Edits to a nanobody against a bacterial SnoaL-like domain-containing protein

Target sequence: MKKVLVALFGLVAFYHAHVAADDFDYDAFVKAYYQAQVATQQPDATKEDLEHYLSFLTEDVGNQHFPNAPDDSREPDGKALMRKGMTHYLGGHTEYKAELMSYEVGYNAVVIKHKFSASGKRADGSEFSYAKTALDVLELEAGKVSVIRRYSK

Starting nanobody, numbered sequentially along the chain: QVQLVESGGGLVQTGDSLRLSCAASGRTFSTYVMGWFRQAPGKERELVAAISWNGGYTYYADFAKGRFTISRDNAKNMLYLRMSSLKPEDTAVYYCAANEFGAGLTKRGRYEYWGQGTQVTVSS

Predicted structure:
Amino acid sequence: MKKVLVALFGLVAFYHAHVAADDFDYDAFVKAYYQAQVATQQPDATKEDLEHYLSFLTEDVGNQHFPNAPDDSREPDGKALMRKGMTHYLGGHTEYKAELMSYEVGYNAVVIKHKFSASGKRADGSEFSYAKTALDVLELEAGKVSVIRRYSK
Amino acid sequence: QVQLVESGGGLVQTGDSLRLSCAASGRTFSTYVMGWFRQAPGKERELVAAISWNGGYTYYADFAKGRFTISRDNAKNMLYLRMSSLKPEDTAVYYCAANEFGAGLTKRGRYEYWGQGTQVTVSS
């Protein structure tokens, strides 16, 4: 009798990946995900907008922003840390403009090219503004984002 | 363009349950945050509940929590509102609405597409 230990792990992994990979509407996902993210950046963003965006993420999501935050490790509190950080900045923009430029999808991967510009006020009353073009590289797991990698200039 | 058509309204008694349906046209239904709104005579249209594109996130107004359930079936392009423990105060025209961009899911002004509404009347 041959033990098929690899087959058992393969079947479980294949089932979850198959559901996510084969039937997943990537175009709907990208549009929904990107608009939920943009909503968190608006001057009138609410905690409900943030929780909507966070619902796209796994609990242990890795979140890299190269080069200043290069660690993409998945940790049990990954989403909780993102919630804490994003809550701190919620509603801090006086203006936020965003454009989805292009995307590529498939194989549990999503790459989004986008640009955005923002302005706002710091805690000391000073103003800031910035404009960036970015690539967001997302890994998916069972229809949720498990790792975010952002590369911007 | 998205077209939305509500159904399932009617006259019911206090304590009754009722299920509203909203049929949506088009393949873009799965990209929308969907909402149910209601408008009583002489009042502003108000959010009842909202649901994310895949149903993974729901929001309920305080008056709806514990009594109403929003759900969606993306394969059938359908949105639902199950209402239980109905009260005379729930008497209103109920509207299905679509928010393609998802921004401001609790903000009426962000919903671009609306049905014509279905009347719910709850008698004493």

All structures and binding effects described here are computed predictions, and none has been measured.

1. Binder G102, in CDR3, only grazes target A39 and H52. Is G102S likely to be harmful to binding? Result: No, likely neutral. Serine packs against target Q35, so a small side chain seems to fit, but the starting design remains the running best.

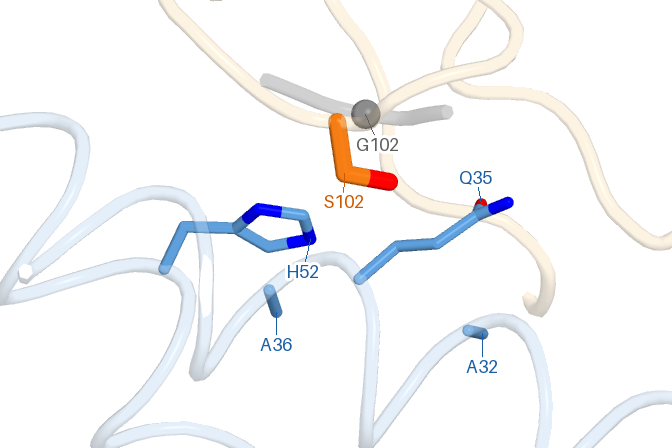
G102S near target Q35 and H52, with the old side chain gray, the new one orange and target residues blue. Throughout, dashed lines are the polar contacts of just the one model drawn; a bond that most other predictions lack is treated as absent in the text.

2. Binder Y57, in CDR2, lies against E51, H52 and S55 on a target helix. Is this binder improved by Y57D? Result: It appears not; predicted binding worsens sharply. No reliable bound structure emerges. Aspartate gives up the ring's broad surface and brings a negative charge near target E51, and either could be costly.

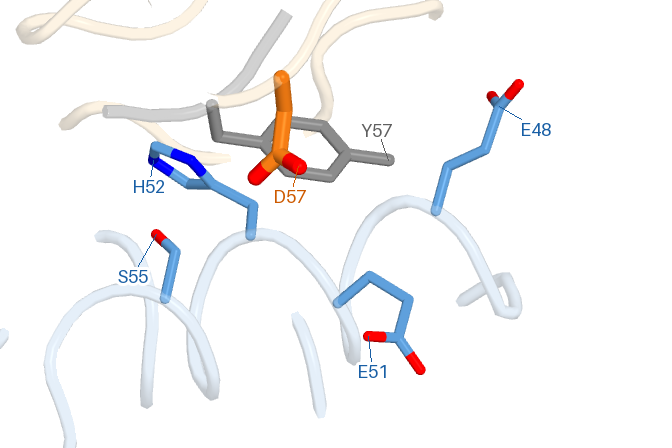
Y57D with target E48, E51, H52 and S55.

3. Binder S52, also in CDR2, rests on target H52. If the S52R variant were made, would it lose grip on the target? Result: Yes, its predicted grip would loosen greatly. The model cannot place the binder with confidence, perhaps because a long, charged arginine overfills the space serine occupies.

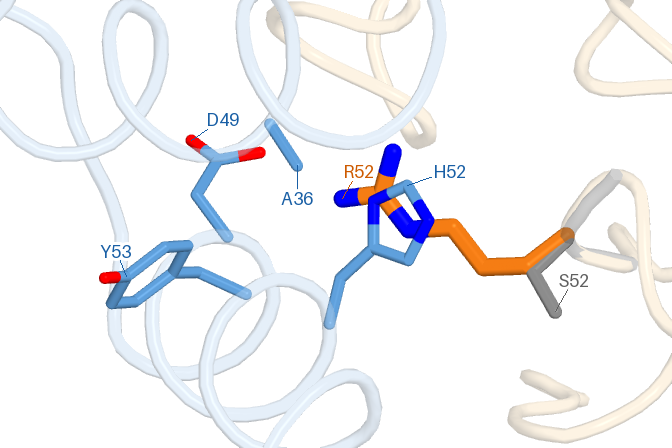
S52R laid onto the earlier design's pose, with target D49, H52 and Y53.

4. Binder G104, in CDR3, hydrogen-bonds through its backbone to target D49. If G104R were adopted, would it be worth keeping for binding purposes? Result: Not especially; predicted binding barely changes. Arginine forms salt bridges with target D44 and D49, hydrogen-bonds to the D44 backbone and packs on A39. Binder F101 gains target K31, and binder A103 shifts from A39 to Q35 and A36. However, binder T106 leaves target E48, and binder K107 loses its hydrogen bond to D44. Gains and losses may cancel, and the edit is not kept.

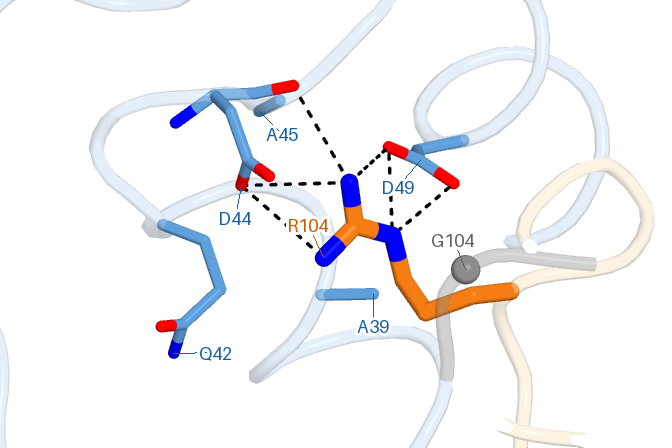
G104R with target A39, D44 and D49, the old binder laid onto the new pose.

5. Binder W53, in CDR2, covers the target's hydrophobic A28, F29, A32 and F56. Does W53M weaken or strengthen the binder's grip? Result: It is predicted to weaken it severely. The variant has no dependable docking position. Methionine is hydrophobic too, but its thin, flexible chain probably cannot replace tryptophan's wide, rigid face.

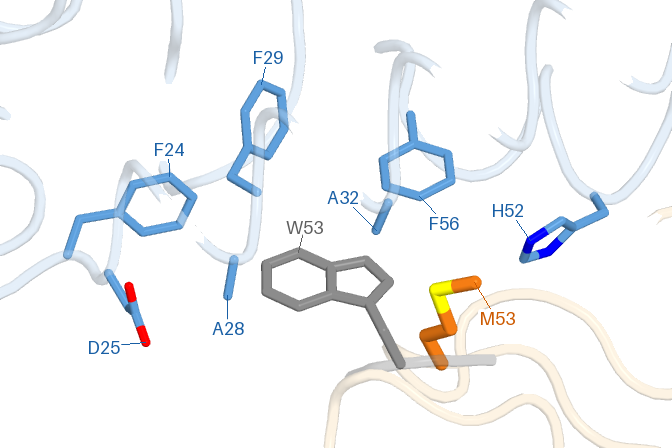
W53M with target A28, F29, A32 and F56.

6. Binder G102 sits just within reach of target A39 and H52. Would the G102E variant hurt the binder's grip? Result: Yes, it is expected to weaken binding greatly. No convincing complex is found. Since serine is tolerated, glutamate's length or its charge near an acidic surface is the likely problem.

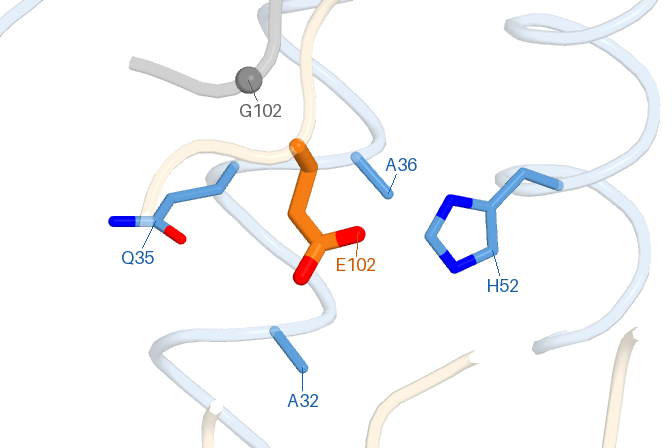
G102E with target A32, Q35, A36 and H52.

7. The ring of binder Y57 contacts target E51, H52 and S55. Is Y57I likely to be harmful to binding? Result: Yes, likely very harmful. The binding arrangement becomes uncertain. Uncharged isoleucine fares badly, as aspartate does, which suggests that the site needs a flat ring and that hydrophobicity alone is insufficient.

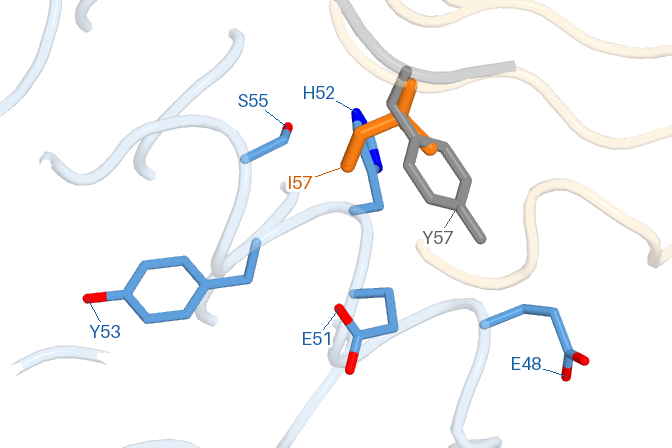
Y57I laid onto the earlier design's pose, with target E51, H52 and S55.

8. Binder Y32, in CDR1, has no lasting contact with the target, while binder Y57 packs along target E51, H52 and S55. Is this binder improved by Y32W+Y57F? Result: It appears so; predicted binding improves, and this variant becomes the running best. W32 still makes no steady contact, and F57 keeps the same three partners, so the tyrosine hydroxyl seems dispensable. These contacts do not explain the gain, and neither edit can be credited alone.

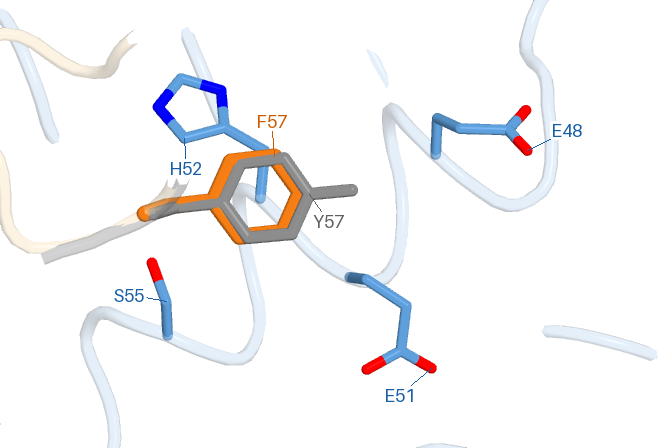
Y57F with target E48, E51, H52 and S55.

9. Binder W53 sits on target A28, F29, A32 and F56, and binder R110, in CDR3, forms a salt bridge with D44 in a target loop. If the W53F+R110E variant were made, would it lose grip on the target? Result: Yes, its modelled grip would loosen drastically. No trustworthy pose remains. The smaller ring may underfill the hydrophobic patch and glutamate may repel D44, but their effects cannot be separated.

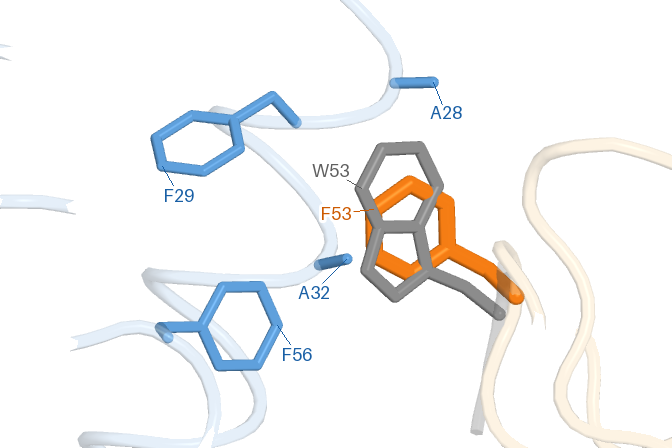
W53F with target A28, F29, A32 and F56.

10. Binder G104 holds target D49 by a backbone hydrogen bond. If G104N were adopted, would it be worth keeping for binding purposes? Result: No, predicted binding declines with it. Asparagine also hydrogen-bonds to D49, but binder E100 loses a backbone hydrogen bond to target Q35, binder A103 leaves target A39, and binder L105 leaves target E48. A side chain here seems to disturb CDR3, and asparagine lacks arginine's compensating salt bridges.

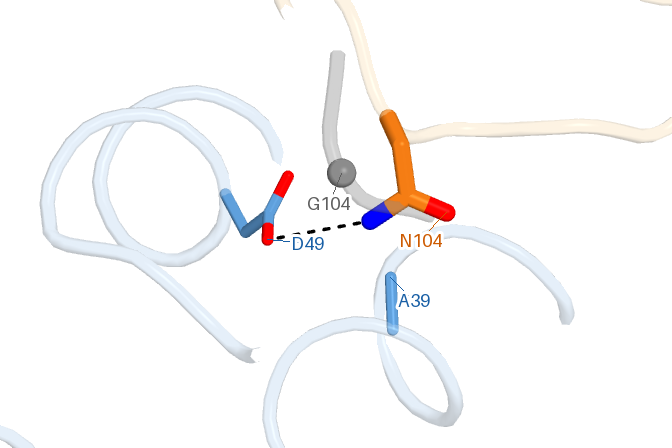
G104N with target A39 and D49.

11. Binder G104 again starts with its backbone bonded to target D49. Does G104W weaken or strengthen the binder's grip? Result: It weakens the predicted grip greatly. The model settles on no credible complex. Arginine is tolerated, so size alone is an unlikely cause; tryptophan's rigidity and lack of positive charge probably matter.

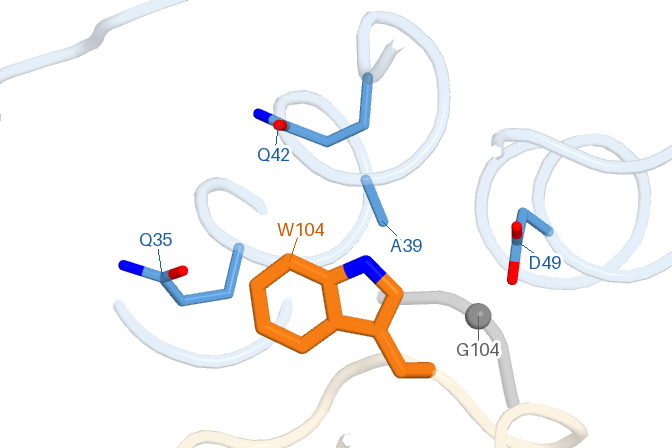
G104W with target Q35, A39, Q42 and D49.

12. Binder S52 touches target H52, and binder R110 pairs with target D44. Would the S52T+R110H variant hurt the binder's grip? Result: Yes, computed binding would weaken severely. The binder's placement is unreliable. Threonine's extra methyl may crowd its site, and the shorter, mostly neutral histidine is a poor salt-bridge partner. Either or both could be responsible.

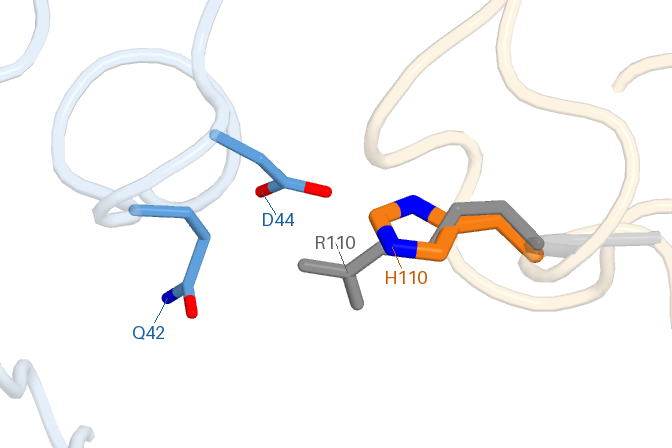
R110H laid onto the earlier design's pose, with target Q42 and D44.

13. Binder R110 offers its positive charge to target D44. Is R110Q likely to be harmful to binding? Result: Yes, likely very harmful. No well-defined bound structure is obtained. Glutamine can hydrogen-bond but is shorter and uncharged, so this single edit points to the salt bridge as an anchor. Losing it could also account for both paired variants that replace R110.

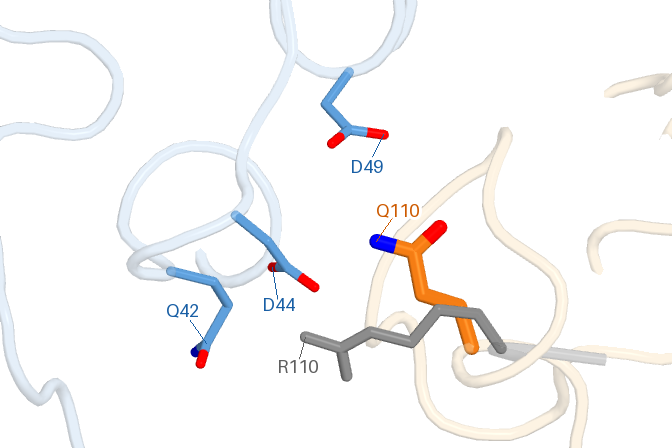
R110Q with target Q42, D44 and D49.

14. In the running best, binder T31 in CDR1 packs against target A28 and K31. Is this binder improved by T31S? Result: It appears so; modelled binding strengthens, and the edit joins the running best. Serine touches only A28. Binder W53 now also reaches target F24, while binder E100 loses its backbone hydrogen bond to target Q35. Removing a methyl may let the tryptophan settle more fully onto its patch.

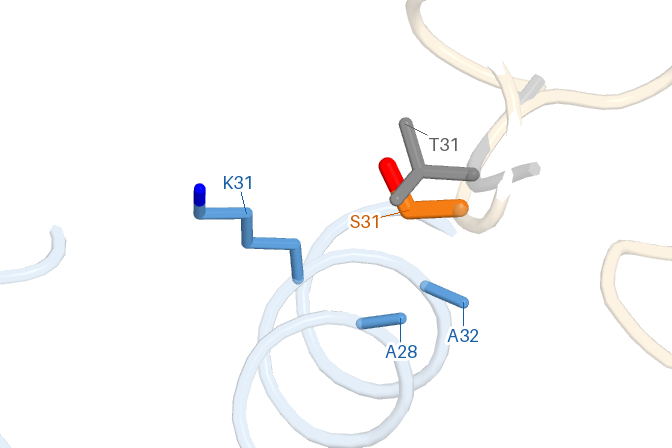
T31S with target A28, K31 and A32.

15. With Y32W+Y57F+T31S in place, binder G102 brushes target A39, D49 and H52. If the G102S variant were made now, would it lose grip on the target? Result: No, its predicted grip would tighten, making it the running best. Serine packs on target Q35, just as it does in the first variant without benefit. That contact alone therefore cannot explain the gain, which seems to depend on the accompanying edits.

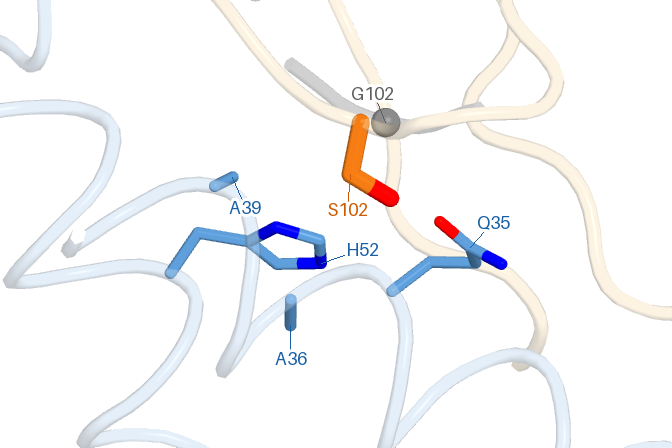
G102S with target Q35, A36, A39 and H52.

16. Binder S31 rests against target A28. If S31T were adopted, would it be worth keeping for binding purposes? Result: No, predicted binding declines with it, so serine stays. Threonine regains target K31, but binder S102 loses target Q35. The methyl may nudge the binder enough to unseat a contact in another loop.

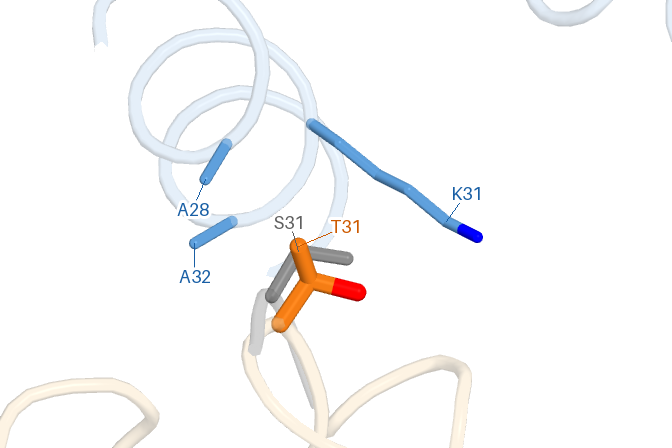
S31T with target A28, K31 and A32.

17. Binder S30, in CDR1, only skims target D25 and A28. Does S30R weaken or strengthen the binder's grip? Result: Neither; the predicted grip is essentially unchanged, and the edit is not kept. Arginine skims the same residues without forming a salt bridge to D25, probably because this edge position leaves it largely in solvent.

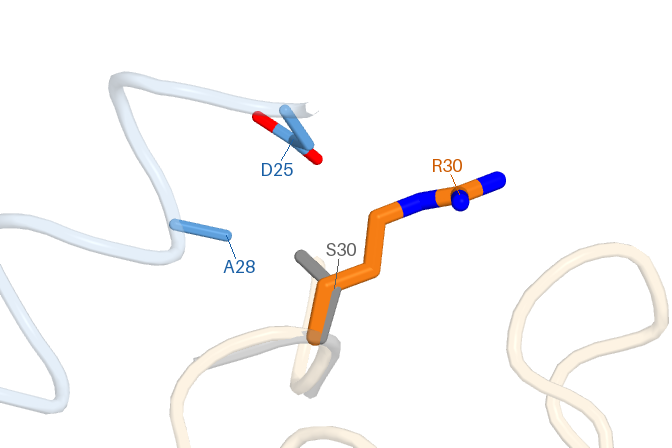
S30R with target D25 and A28.

The overall best design carries T31S+Y32W+Y57F+G102S. It has a confidently modelled interface and is predicted to bind far better than the starting nanobody.

Final sequence: QVQLVESGGGLVQTGDSLRLSCAASGRTFSSWVMGWFRQAPGKERELVAAISWNGGFTYYADFAKGRFTISRDNAKNMLYLRMSSLKPEDTAVYYCAANEFSAGLTKRGRYEYWGQGTQVTVSS

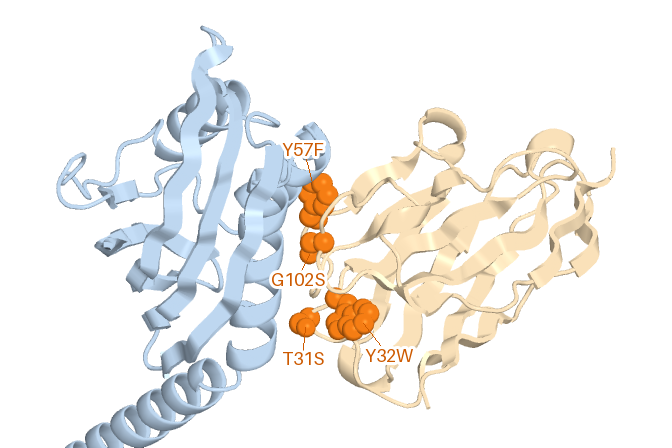
The final complex, with the target pale blue, the binder pale orange and side chains that differ from the start as orange spheres.

Against this target, the predictions favor two aromatic anchors in CDR2: tryptophan at binder position 53, covering target F24, A28, F29, A32 and F56, and a flat ring at binder position 57, against target E51, H52 and S55. They also favor positive charge facing target D44, above all from binder R110. Binder K107 forms a second salt bridge there, though it is never varied.

Around these anchors, small residues do best: serine at binder positions 31 and 52, serine at 102 alongside the other retained edits, and glycine at 104 with its backbone bonded to target D49. The predictions argue against non-aromatic replacements at binder 53 or 57, loss of the arginine at 110, arginine at 52, glutamate at 102, and asparagine or tryptophan at 104. Extra arginines at binder 30 or 104 bring no predicted gain, even with acidic target residues nearby.